The binder covered a patch of the large ribosomal subunit protein uL6 from Myxococcia, made up of one face of a helix, the proline-rich loop that follows it, and a neighboring loop and strand. The surface mixed aromatic rings and exposed backbone with charged side chains.

Target sequence: MSRIGKQPIEIPEKVKVLIQGHRIKVEGPKGQLERELHSAVTVTQENAQLLVTRQDDTNESKSIHGLSRTLVSNMVHGVTHGFVRELAITGVGYRAEAKDREIHLALGFSHPVVFKLPDEVTAHTDAAKTSIKLESINKEILGETAAKIRSFRPPEPYRGKGIRYSDEVIKRKEGKSAGK

Starting 75-residue minibinder: DLFNFTGKESEDLQFKIVRIYRAIIFYYSKKGDKENAMKYMKILYEKYAPKLIDEQLKEAVEHRYEEMKEYYENQ

Modelled complex:
């Protein structure tokens, strides 16, 4: 009954899928992912498609069904193309530099912030050190990583200083007159 | 009390709670509602920050509290 959960997931030619009960493993050009799915859903492969089905029509099962289909779809896309998230840094003296498996951030604290990247995520910083490009085949870990880095200095409401997602719209004026 | 758990699940829950409070604080800050912005910032600082497992997040929350307190005291 969930339209998202009933849509087949196309399996690209270079992607292989192994299903063992509620465990699914997806292998593609960029790597492999695996996950244990909720017991309320079943994943089956028919030709070049994956189908996610649910046990019953309860609202809880419909929600789990839609989520599970999205998770599987993200696994297929991730091992095929990967995911990218870009962060932008605004503020005088604020900067970020990717070194080894860490991101070193100057954010106006009395000491630098050092963030250790999860193994699944790679990071690149630009020459100006005002942007961070994060990449991963795992969409969930990528999103969590981006959110955690942003959390060290989220944008302030008036000038937008801090770390934001590059596609995030910062409201520019409502606090202008409230300065003092 | 969600903040009495340990491990990764506890950190994930703590982070979500911090993000909710930060959204509330941001909302009141944009409205110019200093009293409510500081009220919720103080709750985040006093009730939740001491229990945070993630030390970098804890430091960020503590630093923001001091910045906001100083900003509003100097108006």
């Amino acid at each position: 009954m969930s339209r998202i959960g009933k849509q087949p997931i196309e399996i690209p030619e270079k992607v292989k899928v192994l299903i063992q009960g509620h465990r699914i493993k997806v292998e593609g050009p960029k790597g492999q992912l695996e996950r244990e799915l909720h017991s309320a859903v079943t994943v089956t492969q028919e030709n070049a498609q994956l189908l996610v089905t649910r046990q019953d029509d309860t609202n809880e099962s419909k929600s789990i069904h839609g989520l599970s289909r999205t998770l599987v779809s993200n696994m297929v896309h991730g091992v095929t193309h990967g995911f990218v998230r870009e962060l932008a840094i605004t503020g005088v003296g604020y900067r970020a530099e990717a070194k080894d498996r860490e991101i070193h951030l100057a954010l106006g604290f009395s000491h630098p912030v050092v963030f250790k990247l999860p193994d699944e995520v790679t990071a690149h910083t630009d020459a100006a050190k005002t942007s961070i490009k994060l990449e991963s085949i795992n969409k969930e870990i990528l999103g969590e990583t981006a959110a955690k880095i942003r959390s060290f200095r989220p944008p302030e409401p008036y000038r937008g200083k801090g770390i934001r997602y590059s596609d995030e719209v910062i409201k520019r004026k409502e606090g202008k007159s409230a300065g003092k | 009390d969600l903040f009495n758990f340990t491990g990764k699940e506890s950190e994930d829950l703590q982070f979500k709670i911090v993000r909710i409070y930060r959204a509330i604080i941001f909302y009141y800050s944009k409205k110019g509602d200093k009293e409510n912005a500081m009220k919720y910032m103080k709750i985040l600082y006093e009730k939740y920050a001491p229990k945070l497992i993630d030390e970098q997040l804890k430091e960020a929350v503590e630093h923001r509290y001091e910045e906001m307190k100083e900003y509003y005291e100097n108006q």

All structures and binding effects described here were computed, and none has been tested by experiment. Each round altered the parent, meaning the best design up to that point.

Round 1 made the replacement F15S in the binder's first helix, where the phenylalanine lay against target A147, K148 and S151. The variant was predicted to bind worse, and no reliable complex emerged. Serine is small and polar, so it probably left bare the stretch of target helix that the ring had covered.

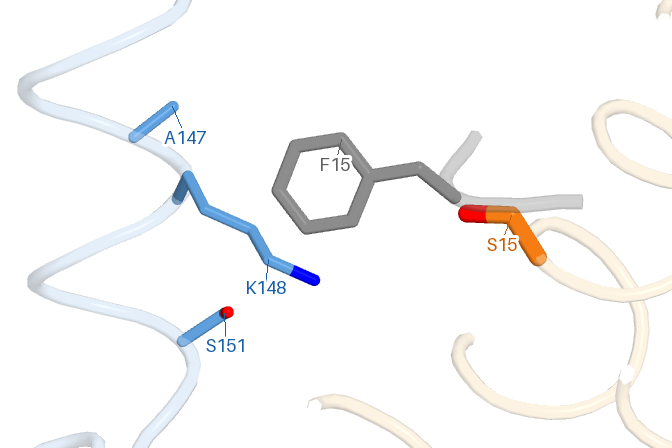
F15S beside target A147, K148 and S151, with the old side chain in gray, the new one in orange and target residues in blue. These views use one predicted model apiece and draw its polar contacts as dashes; some don't hold up in repeat predictions, and the text doesn't count them.

Round 2 combined S29T+E67L. Binder S29, in the first helix, rested on target P157, while E67, in the third, formed a salt bridge with target R153. The pair was predicted to weaken binding and left the binder's placement uncertain. Leucine cannot keep the salt bridge, a plausible cost, but its effect could not be separated from that of the branched threonine.

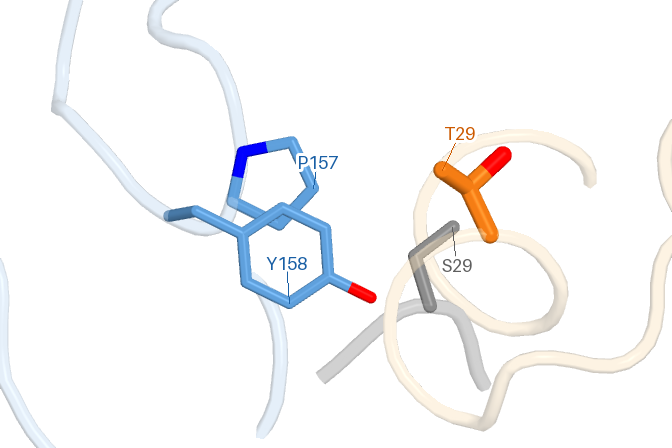
S29T with target P157 and Y158.

In round 3, E67R alone changed the binder's partner for target R153. This gave a poorer predicted binder, again without a dependable model of the complex. Arginine would put one positive charge beside another. Both replacements at 67 removed the acid, which suggested that the charge pairing mattered.

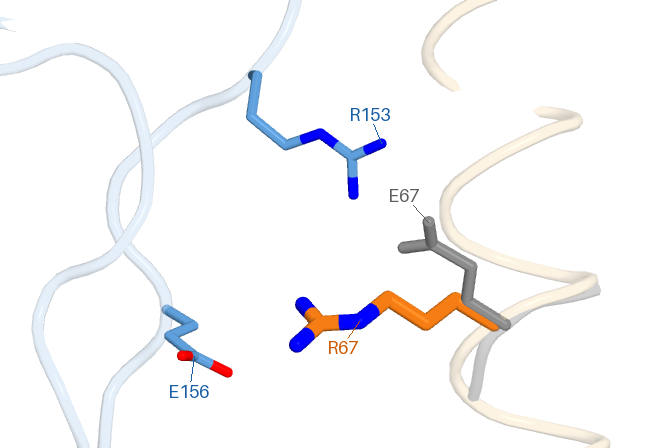
E67R overlaid on the parent's pose, with target R153 and E156.

A60M+Q75M followed in round 4. A60, in the binder's third helix, touched target F152, and the terminal Q75 had no lasting contact. The variant was predicted to bind worse and could not be placed with confidence. Methionine may have been too large for the space at 60, although neither replacement was tried alone.

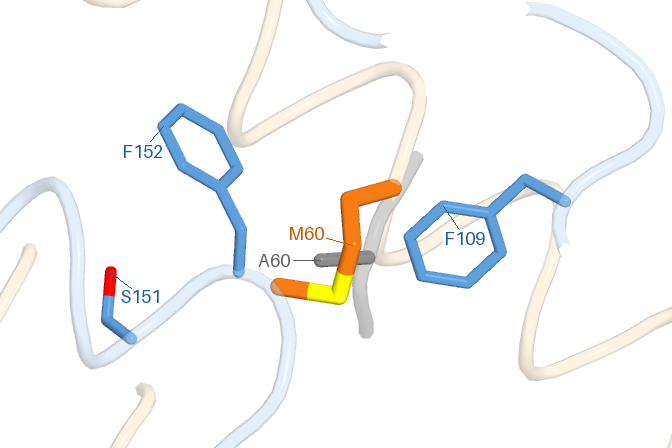
A60M among target F109, S151 and F152.

Round 5 tried E59Q in the third helix, at a glutamate that only grazed target H111. It was predicted to strengthen binding greatly, and the variant became the parent. Q59 lay against target F109 and hydrogen-bonded to the backbone of H111. The binder's first helix also gained contacts: D12 formed a salt bridge with target K148, F15 reached F152, and R19 met A147. A neutral amide is easier to bury beside an aromatic ring than a carboxylate, and it can donate a hydrogen bond, which may have helped the whole binder settle.

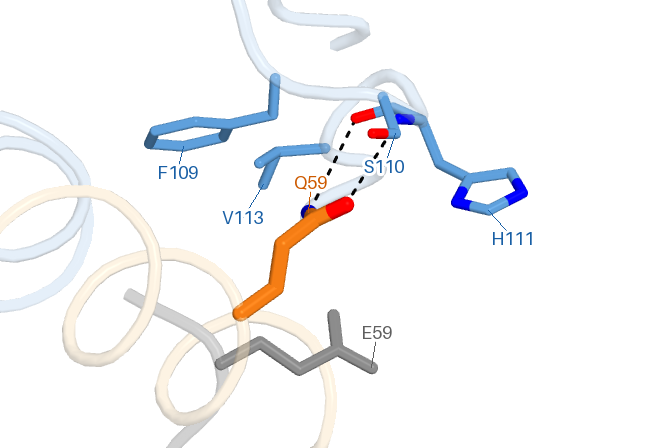
E59Q with target F109, S110, H111 and V113.

One helical turn along, round 6 introduced H63Y. The histidine had contacted target F109 and hydrogen-bonded to R153. The tyrosine variant was a better predicted binder and was carried forward. Y63 gave up the bond to R153 but covered both F109 and S110, bonding to the serine's side chain and backbone. Binder Q59 gained a bond to that backbone too. A larger ring with a hydroxyl at its tip seemed to suit a loop offering both an aromatic surface and polar groups.

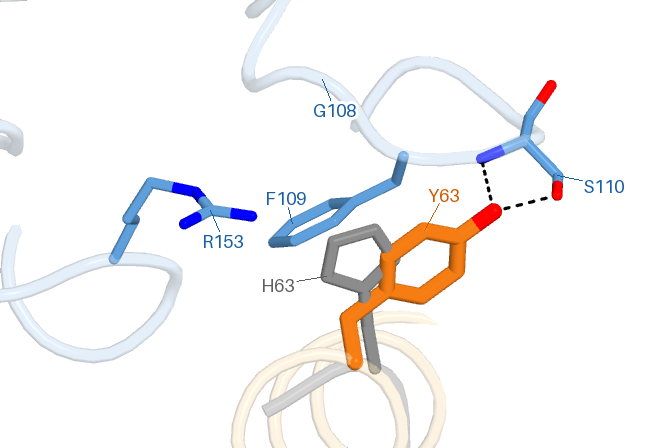
H63Y with target G108, F109, S110 and R153.

Round 7 made F15I, where the parent's ring now sat against target K148, S151 and F152. The variant was predicted to bind far worse, with no trustworthy binding arrangement. Isoleucine is hydrophobic, but its shorter, branched shape probably could not span the surface covered by a flat ring.

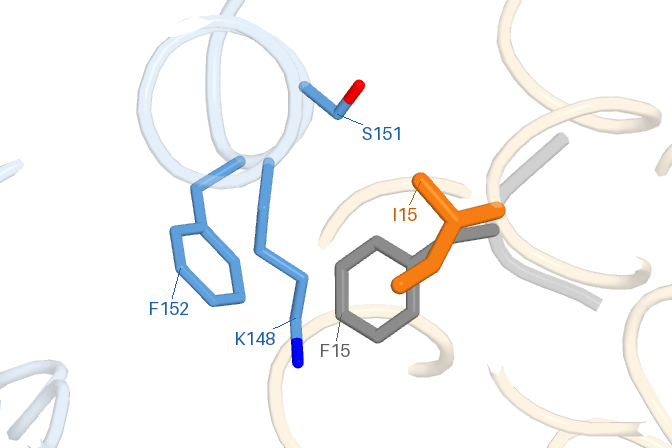
F15I beside target K148, S151 and F152.

Round 8 paired F15L+A60L. Binder F15 had those same neighbors, and A60 was nestled against target F109 and F152. Together the replacements were predicted to weaken binding sharply, and the complex was poorly defined. Either the loss of the ring at 15 or added bulk at 60 could have been responsible.

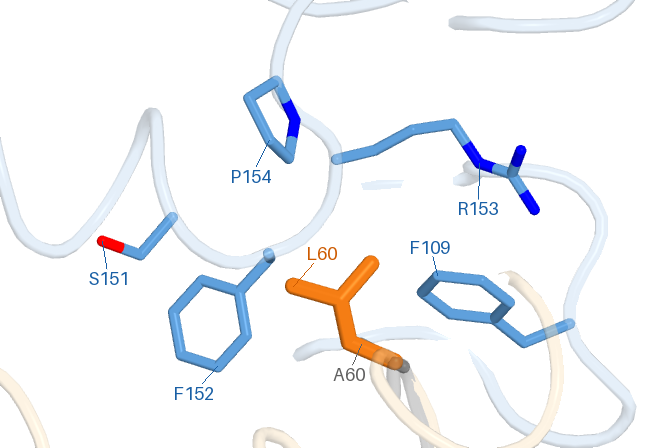
A60L overlaid on the parent's pose, with target F109, S151, F152, R153 and P154.

In round 9, F26Y added a hydroxyl to a first-helix ring that leaned on target P157. Predicted binding was essentially unchanged, and the parent was kept. Y26 still touched P157. Aromatic rings stack well against proline, and the hydroxyl apparently added nothing useful.

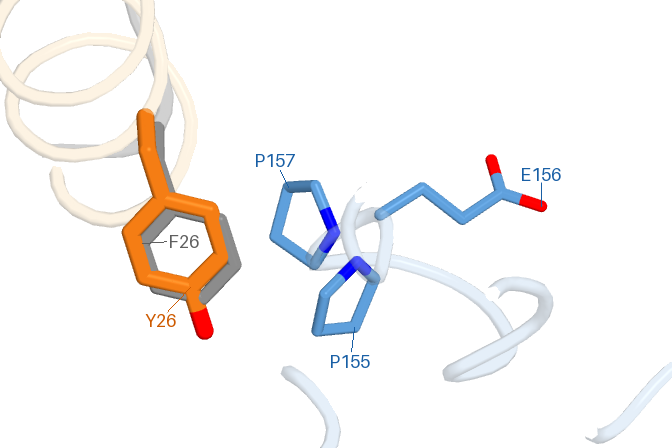
F26Y with target P155, E156 and P157.

Round 10 tested K31R, farther along the first helix at a lysine with no consistent target contact. The variant was predicted to bind about as well as the parent and was not adopted. Arginine found no steady partner either, so little effect would be expected from a swap that kept the charge.

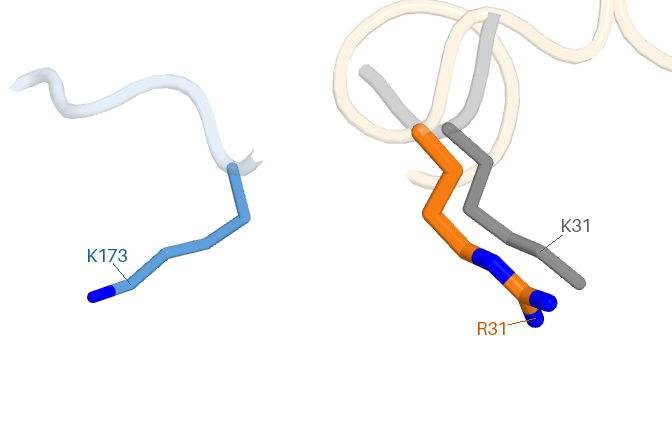
K31R with target K173.

F15M, in round 11, replaced the binder ring lying on target K148, S151 and F152. The result was a much poorer predicted binder whose position on the target was unresolved. Even a long, flexible hydrophobic chain did not substitute. Taken with the serine, isoleucine and leucine variants, this pointed to a need for phenylalanine's broad, rigid face, though no other aromatic was tried.

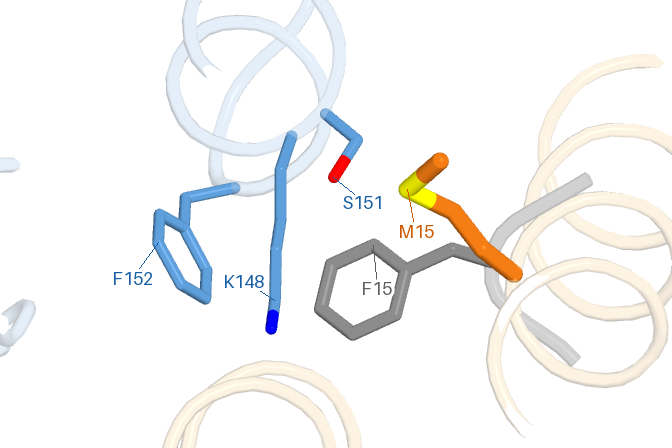
F15M beside target K148, S151 and F152.

Round 12 brought R22Q+D54H. R22, in the binder's first helix, hydrogen-bonded to the backbone of target S151 and touched P154. D54, in the loop before the third helix, had paired with target K148 at the start but now merely brushed F152. The variant was predicted to bind better and became the new parent.

Q22 kept the backbone bond and lay against both S151 and P154, while H54 packed against F152. Binder R19 gained contact with target S151, and F26 with E156. Binder Q56 lost contact with F152, Q59 lost its bond to S110, and E67 was no longer close to the like-charged target E156. Histidine probably suited the aromatic neighbor better than aspartate, and glutamine may have offered the same bond without burying a charge. Neither could be credited alone.

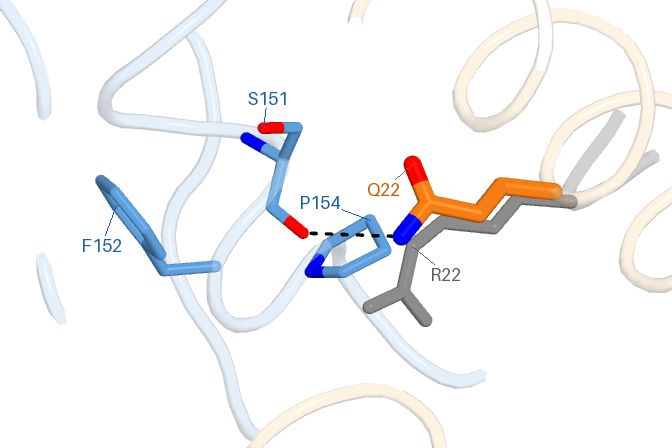
R22Q with target S151, F152 and P154.

Round 13 repeated F26Y on this parent, where the phenylalanine spanned target P155, E156 and P157. The replacement was predicted to leave binding about the same and was not retained. Y26 touched only P157, suggesting that the wider contacts contributed little.

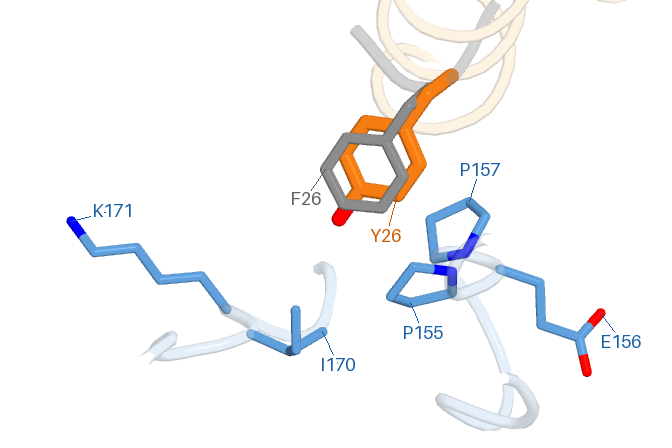
F26Y with target P155, E156, P157, I170 and K171.

Round 14 made Q56M near the start of the third helix, where glutamine contacted target V113 and hydrogen-bonded to the backbone of V114. The variant was a comparable predicted binder, so the parent stayed. M56 lacked the bond but packed against V113, V114 and F152. Meanwhile, binder Y63 left target S110 to touch G108 and bond to its backbone. Added hydrophobic contact may have offset the lost polar interactions.

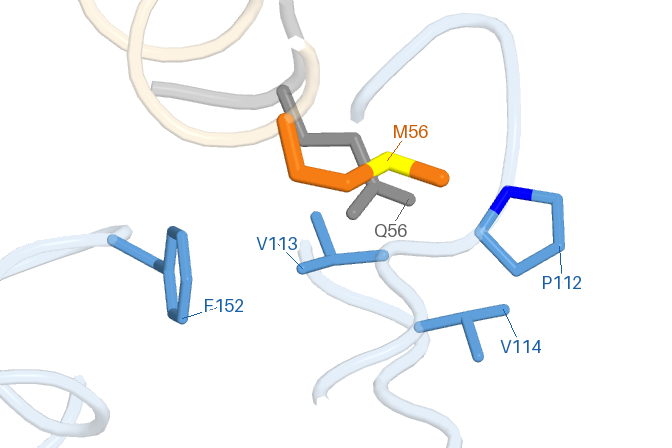
Q56M with target P112, V113, V114 and F152.

In round 15, S29D placed an acid at the binder position resting on target P157. It was predicted to weaken binding and was dropped. D29 still touched the proline, but binder Q56 lost its bond to target V114, and Y63 traded its bonds to S110 for one to the backbone of G108. A charge may sit poorly against proline, and both replacements tried at 29 were larger than serine. The local contacts did not explain the distant shifts.

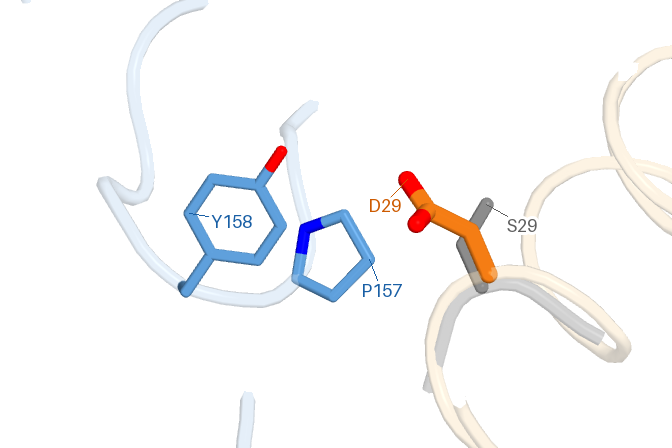
S29D with target P157 and Y158.

The best design was the parent from round 12, carrying R22Q+D54H+E59Q+H63Y. It was predicted to bind far better than the starting design, and its interface was modeled with confidence.

Final sequence: DLFNFTGKESEDLQFKIVRIYQAIIFYYSKKGDKENAMKYMKILYEKYAPKLIHEQLKQAVEYRYEEMKEYYENQ

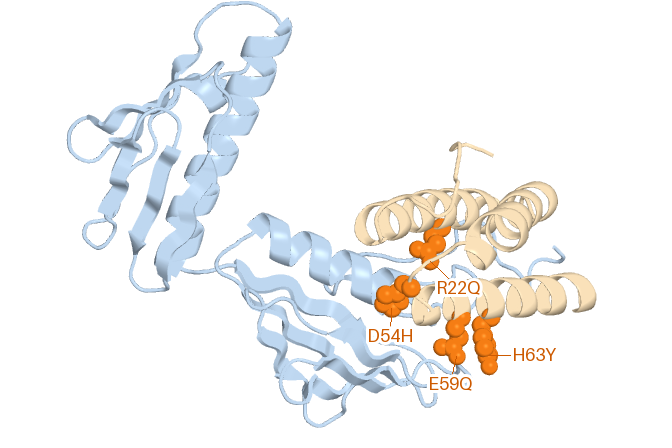
The whole final complex, with the target in pale blue, the binder in pale orange and the side chains that differ from the start as orange spheres.

Overall, the predictions favored a binder that covered target F109 and F152 while hydrogen-bonding to the exposed backbone nearby. The clearest preferences were phenylalanine at binder position 15 against the target helix, neutral glutamine at 59 beside F109 and H111, and tyrosine at 63 over the same loop. Glutamine at 22 and histidine at 54 were favored as a pair. An acid at 67 suited target R153, and the final model also paired binder D12 with K148 and R19 with E144.

There was latitude for either phenylalanine or tyrosine at 26, glutamine or methionine at 56, and lysine or arginine at 31. The predictions argued against nonaromatic residues at 15, an acid at 29 or 59, and a positive charge at 67. Keeping alanine at 60 looked prudent, although larger residues there were only tested alongside other replacements.